User: This site on Staphylococcus aureus HptR, in its AraC/XylS-type helix-turn-helix domain, mixes exposed leucines and tyrosines with charged and polar side chains. How can an antibody Fv cover the greasy parts while giving the polar groups partners?

Target: NQIVDQIKQSYQTKVTVSDLIQHIDVSESYAMRTFKDHVGITIVDYLNRYRILQSLQLLDRHYKHYEIADKVGFSEYKMFSYHFKKYLQMSPSDYCKQ

Starting Fv: VH: QVQLQESGPGLVKPSETLSLTCTVSGFSKNFFISHWVRQAPGKGLEWLGVIASPPGGFYNTPFTSRLTISVDTSKNQFSLKLSSVTAADTAVYYCARDERGTFDHWGQGTLVTVSS VL: EIVLTQSPDFQSVTPKEKVTITCRASQSIEDDLHWYQQKPDQSPKLLIKHNSNGQSGIPSRFSGSGSGTDFTLTINSLEAEDAATYYCQQDFNPFATFGQGTKLEIK

Here is the predicted structure of the unmutated complex.
Amino acid sequence: NQIVDQIKQSYQTKVTVSDLIQHIDVSESYAMRTFKDHVGITIVDYLNRYRILQSLQLLDRHYKHYEIADKVGFSEYKMFSYHFKKYLQMSPSDYCKQ
Amino acid sequence: QVQLQESGPGLVKPSETLSLTCTVSGFSKNFFISHWVRQAPGKGLEWLGVIASPPGGFYNTPFTSRLTISVDTSKNQFSLKLSSVTAADTAVYYCARDERGTFDHWGQGTLVTVSS
Amino acid sequence: EIVLTQSPDFQSVTPKEKVTITCRASQSIEDDLHWYQQKPDQSPKLLIKHNSNGQSGIPSRFSGSGSGTDFTLTINSLEAEDAATYYCQQDFNPFATFGQGTKLEIK
């Protein structure tokens, strides 16, 4: 739960796994394994999925797509578009056409 | 028109796993973002979780260790499994489709009673 | 993490009165707040999206207002069929939380 809370607070930045777990008194490898065992996906995958779901509100308000990628924490639009299509099985543009 | 229907056993024994399926019909275009919400008798709505694509979902904090939500796109079905149930898990369970942040379409709900 | 607190929990109201129900968020959620109506033994029904006036098929007597942390659902000239429980819901983040509900009954 502490890692999820950190993701909610910091997803908009270029946060690393180390940053997300720095307040937990365990090794990085233990934290990553424990997270995957309880949550079912990796910390990085969870972070990126969280970012994608957060982007939907911005798309619904017609922000420019380049701005959205940065606002939710992706360093490049290519990564935003890739993860968006991977998770939602449609492009950001296709989502907006609905 | 889109319709959602919950199905599953109405009675579950304590400590066992509650398992429900939501079947979507009348659907020709897809948002695959589906939510589960429950309501204990006489109480308010409690959001359980959301999923867009497997395997990962986002679960309400109290349920993180017990809840699994999954999707079978070939059957237009969403499923919910809640392990280690107690009487506190007795509720009407709803599935709902996320339409741009709101729940426009709800199933009728199915009562699940946890009792020996 | 985002807690929505409704007020009042219960209100007994007279037909044709103006009724207000409030929803307070534990942090700013901008205007990402929606209202639902639930009648006994029925599924909830979306009433107000994005804290605006009612959508198609919703009586004009229902309206939403507010932003940030304080939101209000208003029913101008209450009707008997408006006796129901009302919930606010936020979509500011993926953890779609609900308020605890406000039950309206007719005197």

Reply: Burying nonpolar surface generally pays, while burying a polar group costs energy unless its hydrogen bonds to water are replaced. All structures and binding effects here come from computation rather than measurement. Numbering runs sequentially along each chain; binder residues are marked heavy or light, and the rest are the target's. Each step is compared with the baseline, the best design so far.

User: What does heavy I33Y+P55D do?

Reply: The modelled interface deteriorates sharply, so the start remains the baseline. Heavy Ile33 originally rests against Leu88, and heavy Pro55 grazes Ile41 and Arg49. The variant cannot be placed reliably on the target, so its contacts cannot tell us whether the bulkier ring or the new charge is responsible.

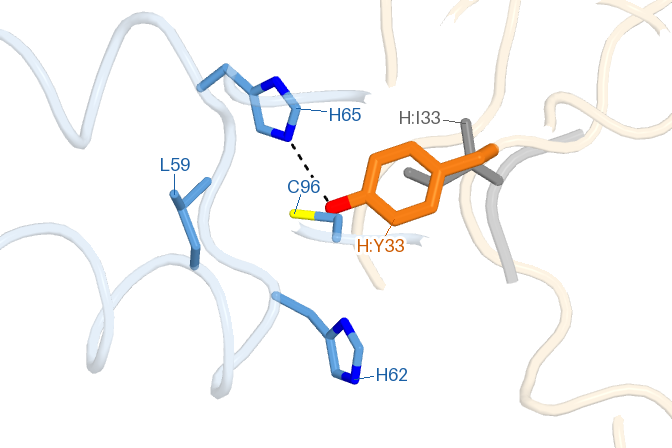
Heavy I33Y with target Leu59, His62, His65 and Cys96, the old binder overlaid on the new pose (old side chain gray, new orange, target residues blue). Here and below, any dashes link polar atoms that lie close in one sampled model; the description keeps to bonds found in a majority of the models.

User: And heavy N30R+P55L?

Reply: The modelled interface improves, and this becomes the baseline. Where proline made little contact, heavy Leu55 in CDR-H2 nestles among Arg49, Ile52, Leu53, Tyr87 and Leu88, its backbone hydrogen-bonding to Arg49. Heavy Arg30 only brushes Gln98, as asparagine did Met90. Covering that largely nonpolar patch is the likelier cause, though the changes come together and the pose shifts.

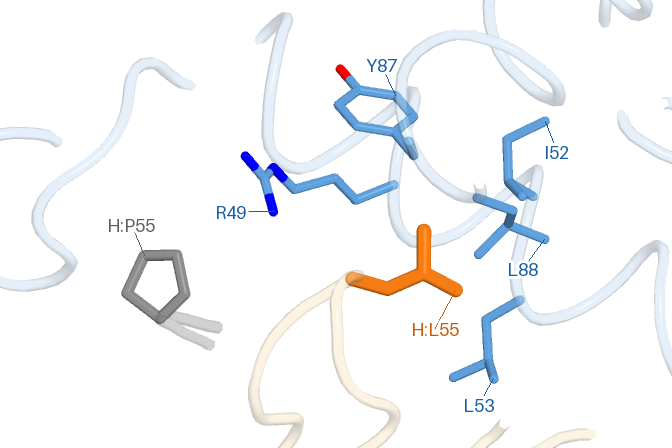
Heavy P55L with target Arg49, Ile52, Leu53, Tyr87 and Leu88, the old binder overlaid on the new pose.

User: What about heavy G56Y + light F92Y?

Reply: The modelled interface deteriorates greatly, and both are dropped. Heavy Gly56 only skims Arg49; tyrosine lies against it and Ile41 and bonds to the Val39 backbone. However, heavy Pro54 and Leu55 lose their backbone bonds to Arg49, suggesting that replacing flexible glycine disturbs the loop. Either ring at light 92 scarcely meets Gln54 and Gln57.

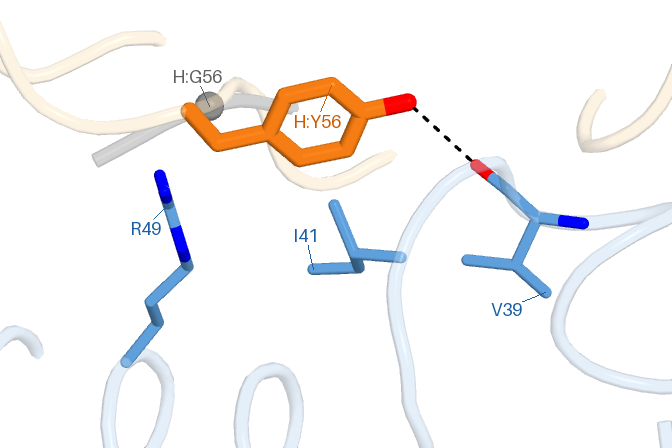
Heavy G56Y with target Val39, Ile41 and Arg49.

User: How does light N93S+P94T fare?

Reply: The modelled interface probably deteriorates, so the baseline stays. In CDR-L3, light Pro94 sits against Tyr50, Leu53 and Gln54; threonine keeps Leu53 and hydrogen-bonds to Gln54 but gives up Tyr50. Light 93 remains marginal, and light Asp31 loses its salt bridge to Arg61. The new bonding may not repay those losses.

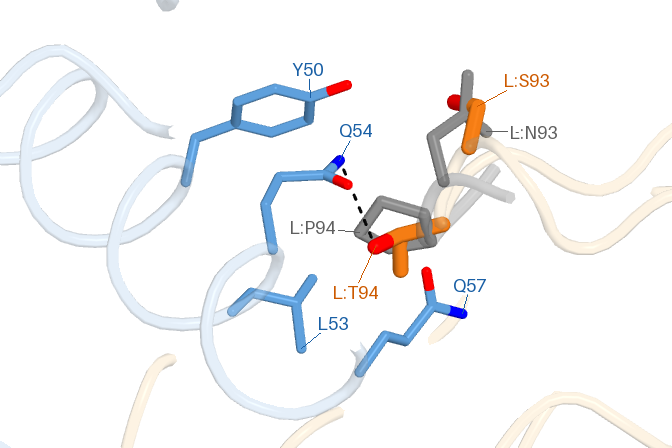
Light N93S+P94T with target Tyr50, Leu53, Gln54 and Gln57.

User: And light N93Q alone?

Reply: The modelled interface deteriorates, and asparagine stays. The longer amide trades faint contact with Tyr50, Gln54 and Gln57 for faint contact with Lys8. Light Pro94 loses Leu53 and the bridge from light Asp31 to Arg61 breaks, so glutamine seems to unsettle other contacts without finding a partner.

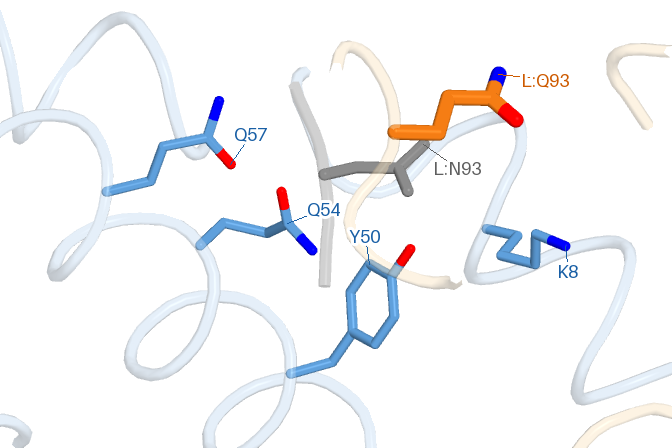
Light N93Q with target Lys8, Tyr50, Gln54 and Gln57.

User: What happens with heavy R30H?

Reply: This step makes the modelled interface deteriorate and is discarded. Histidine settles against Met90, whereas arginine only brushes Gln98. Meanwhile heavy Phe31 loses Met90, and heavy Arg100 fits less closely against Asp60. The histidine ring may simply take over its neighbor's contact.

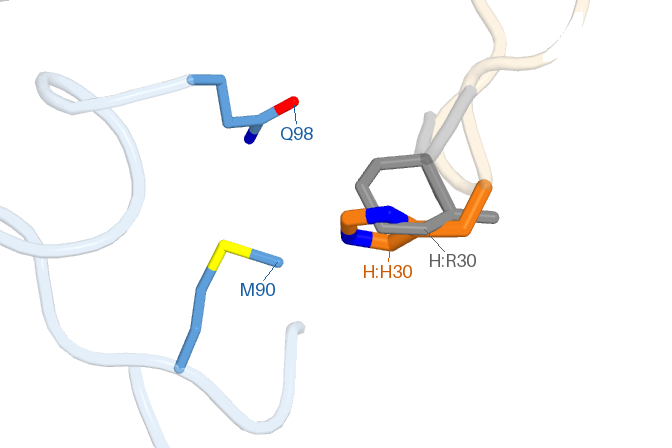
Heavy R30H with target Met90 and Gln98.

User: What about heavy R100K + light D32N?

Reply: The modelled interface is essentially unchanged, and neither is kept. Lysine at heavy 100, in CDR-H3, still touches Asp60 but lacks arginine's salt bridge. Light 32 swaps its salt bridge with Arg61 for a hydrogen bond. New contact from light Phe95 to Leu53 and Gln54 may compensate, or these bridges may contribute little.

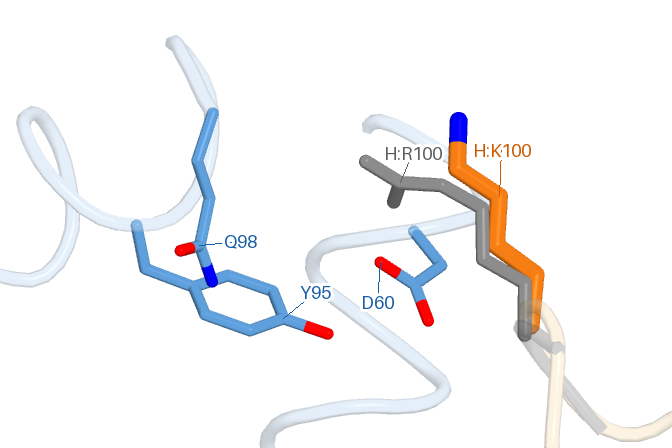
Heavy R100K with target Asp60, Tyr95 and Gln98.

User: And heavy F31I?

Reply: Here the modelled interface improves, and the change joins the baseline. In CDR-H1, phenylalanine lies against Leu88, Met90 and Tyr95; isoleucine keeps Leu88 and Tyr95 and reaches Leu56 instead of Met90. A compact, branched side chain apparently fits this nonpolar patch better than a flat ring. Light Phe92 also gains a backbone bond to Gln54.

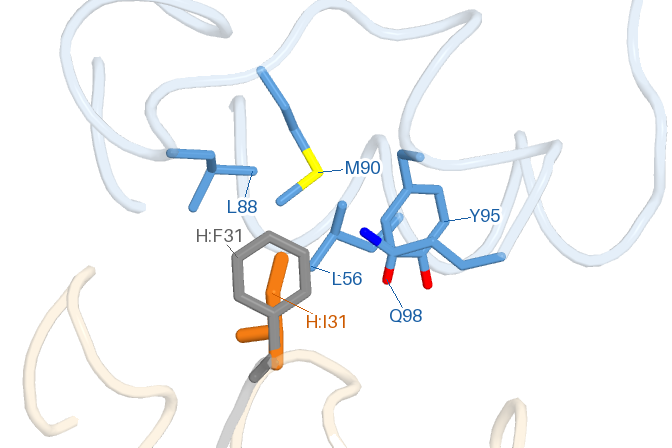
Heavy F31I with target Leu56, Leu88, Met90 and Tyr95.

User: What does heavy A52V do?

Reply: The modelled interface holds about level, so alanine stays. Alanine grazes Leu53, and valine extends toward Leu56 and Leu88 without fitting snugly against any of them. Heavy Leu55 loses Leu88 while heavy Arg30 gains Met90, so gains and losses plausibly cancel.

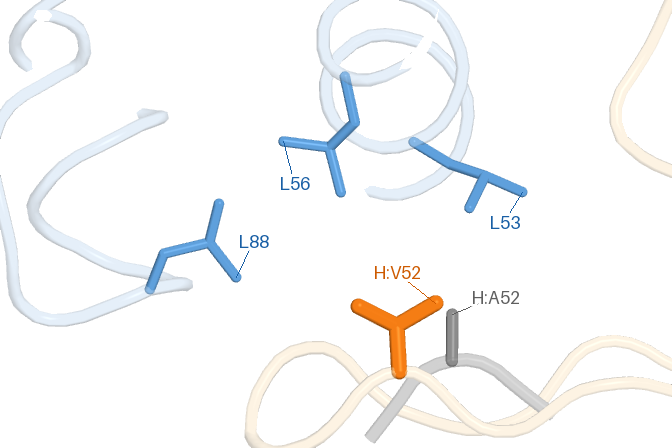
Heavy A52V with target Leu53, Leu56 and Leu88.

User: How about heavy F58W + light F92W?

Reply: There is little difference in the modelled interface, and the baseline stands. Tryptophan at heavy 58 retains phenylalanine's contacts with Tyr46, Arg49, Tyr50 and Leu53, adding Tyr11 and a hydrogen bond to Tyr46. Light Trp92 only skims Gln57, and backbone bonds from light 92 to Gln54 and light Asp91 to Gln57 disappear, possibly offsetting that gain.

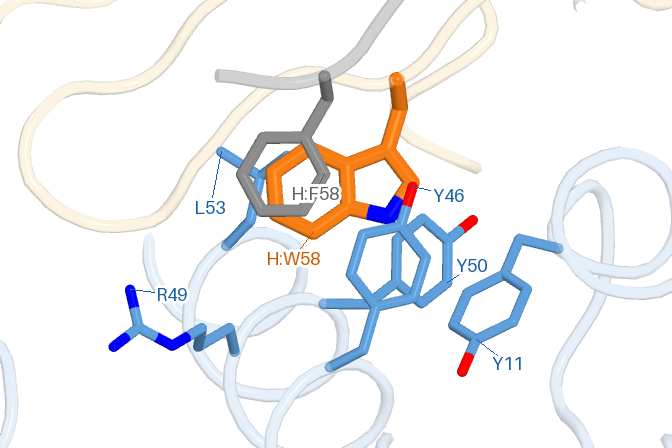
Heavy F58W with target Tyr11, Tyr46, Arg49, Tyr50 and Leu53.

User: And light N93D+P94A?

Reply: The modelled interface stays much the same, and neither carries forward. Light Asp93 hydrogen-bonds to Gln54, which asparagine only brushes. Light Ala94 keeps proline's contacts with Leu53, Gln54 and Gln57 but loses Tyr50. Its backbone bonds to Gln54 as that of light Phe92 lets go, which looks like an even trade.

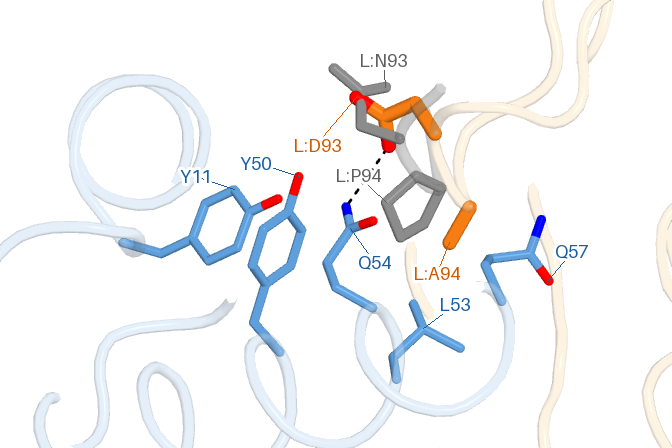
Light N93D+P94A with target Tyr50, Leu53, Gln54 and Gln57.

User: What comes of heavy R100K + light F95V?

Reply: With this pair the modelled interface deteriorates, so both are dropped. Light Phe95 lies against Lys8 and Tyr50, while the smaller valine meets Leu53 instead. Heavy 100 touches Asp60 either way. Since that lysine appears in an earlier neutral pair, losing the aromatic ring is the likelier cause, though it is not isolated.

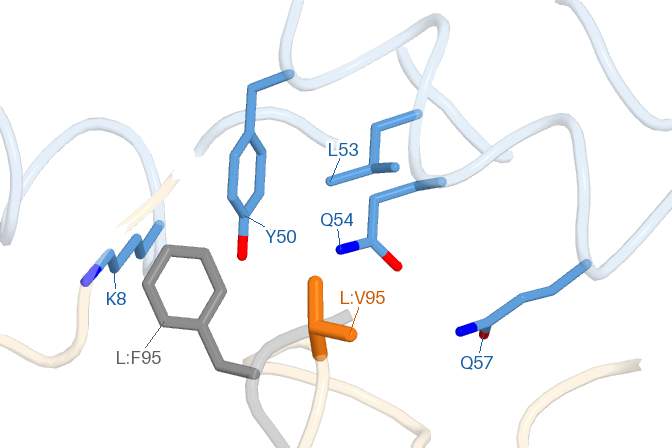
Light F95V with target Lys8, Tyr50 and Leu53.

User: What about light D91W+N93E?

Reply: The modelled interface improves, giving a new baseline. Light Trp91 keeps aspartate's backbone bond to Gln57, spreads over Leu53, Gln54 and Gln57, and hydrogen-bonds to Gln54. Light Glu93, replacing a loosely engaged asparagine, reaches Gln12 and bonds to the side chain and backbone of Thr13. A broad ring and a long hydrogen-bond acceptor seem together to outweigh the lost bridge from light Asp32 to Arg61, but their shares are unknown.

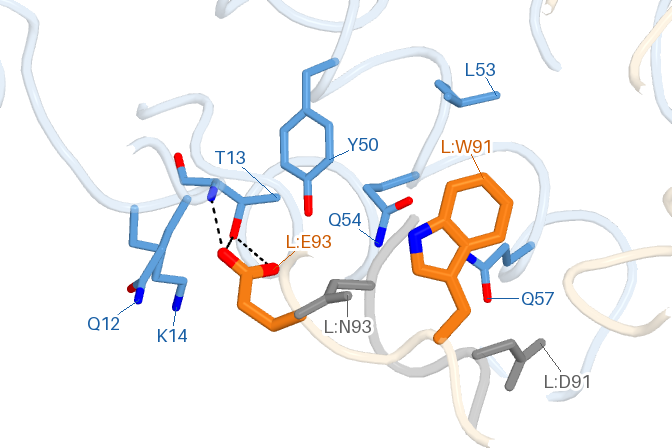
Light D91W+N93E with target Gln12, Thr13, Leu53, Gln54 and Gln57, the old binder overlaid on the new pose.

User: And heavy R30L+R100K?

Reply: This leaves the modelled interface about where it is, so both arginines stay. Heavy Leu30 still meets Met90 and Gln98 but loses the backbone bond to Gln98. Heavy Arg100 now bonds to the backbones of Leu56 and Leu59, whereas lysine forms a salt bridge with Asp60, perhaps a comparable use of the charge.

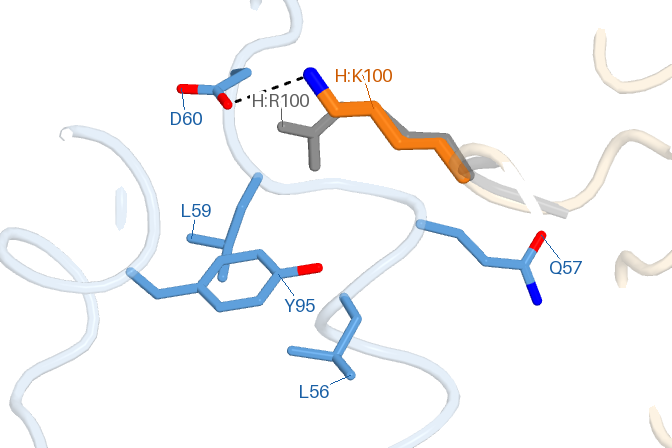
Heavy R100K with target Leu56, Leu59 and Asp60.

User: What does heavy R100I + light D32H do?

Reply: The modelled interface deteriorates, and the baseline is retained. Heavy Ile100 leans on Gln57, Asp60 and Arg61, but its side chain cannot replace arginine's bonds to the target backbone. Light His32, like aspartate, makes only glancing contact around Gln57. Covering polar groups with hydrocarbon may be the cost, although the histidine could contribute.

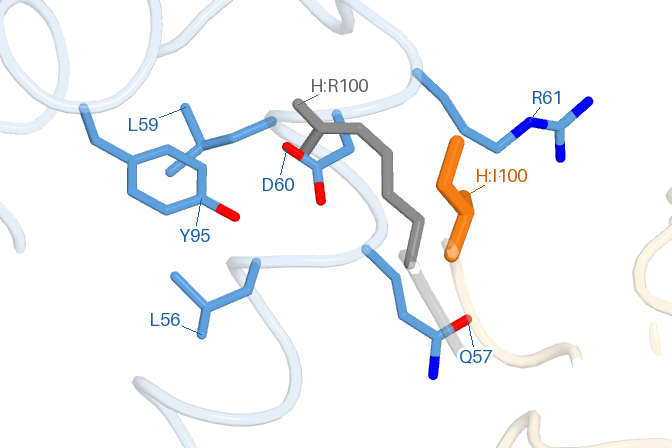
Heavy R100I with target Leu56, Gln57, Leu59, Asp60 and Arg61.

User: Which design is best overall?

Reply: The one carrying heavy N30R+F31I+P55L and light D91W+N93E. Its modelled interface improves greatly on the start and is predicted with confidence.

Final Fv: VH: QVQLQESGPGLVKPSETLSLTCTVSGFSKRIFISHWVRQAPGKGLEWLGVIASPLGGFYNTPFTSRLTISVDTSKNQFSLKLSSVTAADTAVYYCARDERGTFDHWGQGTLVTVSS VL: EIVLTQSPDFQSVTPKEKVTITCRASQSIEDDLHWYQQKPDQSPKLLIKHNSNGQSGIPSRFSGSGSGTDFTLTINSLEAEDAATYYCQQWFEPFATFGQGTKLEIK

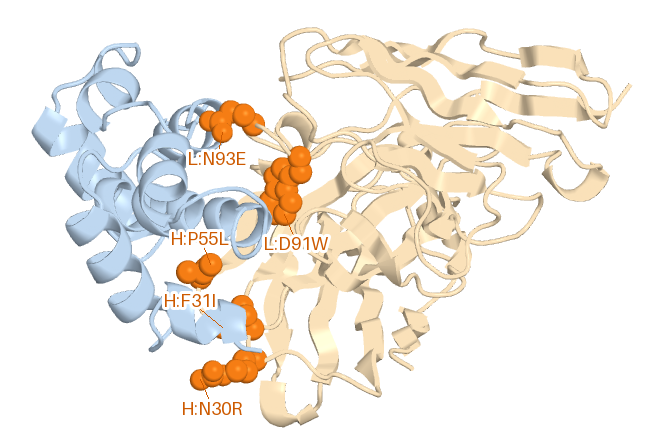
The whole final complex, target pale blue and binder pale orange, with side chains that differ from the start as orange spheres.

User: So what does this target want from a binder?

Reply: The predictions favor aliphatic side chains on the nonpolar patch: heavy Ile31 against Leu88, Met90 and Tyr95, and heavy Leu55 against Ile52, Leu53, Tyr87 and Leu88. They favor aromatics at heavy 58 over Tyr46 and Tyr50, light 91 over Leu53, Gln54 and Gln57, and light 95 beside Tyr11.

Polar contacts complete the modelled fit: the CDR-H2 backbone with Arg49, light Glu93 with Thr13, light Glu30 and Asp31 with Lys71 and Arg61 respectively, and arginine or lysine at heavy 100 near Asp60. Among the retained changes, only heavy F31I is tested alone.

The predictions disfavor histidine at heavy 30 and glutamine at light 93. Judging from paired changes, they also caution against tyrosine at heavy 33 or 56, aspartate at heavy 55, isoleucine at heavy 100, and removing the ring at light 95.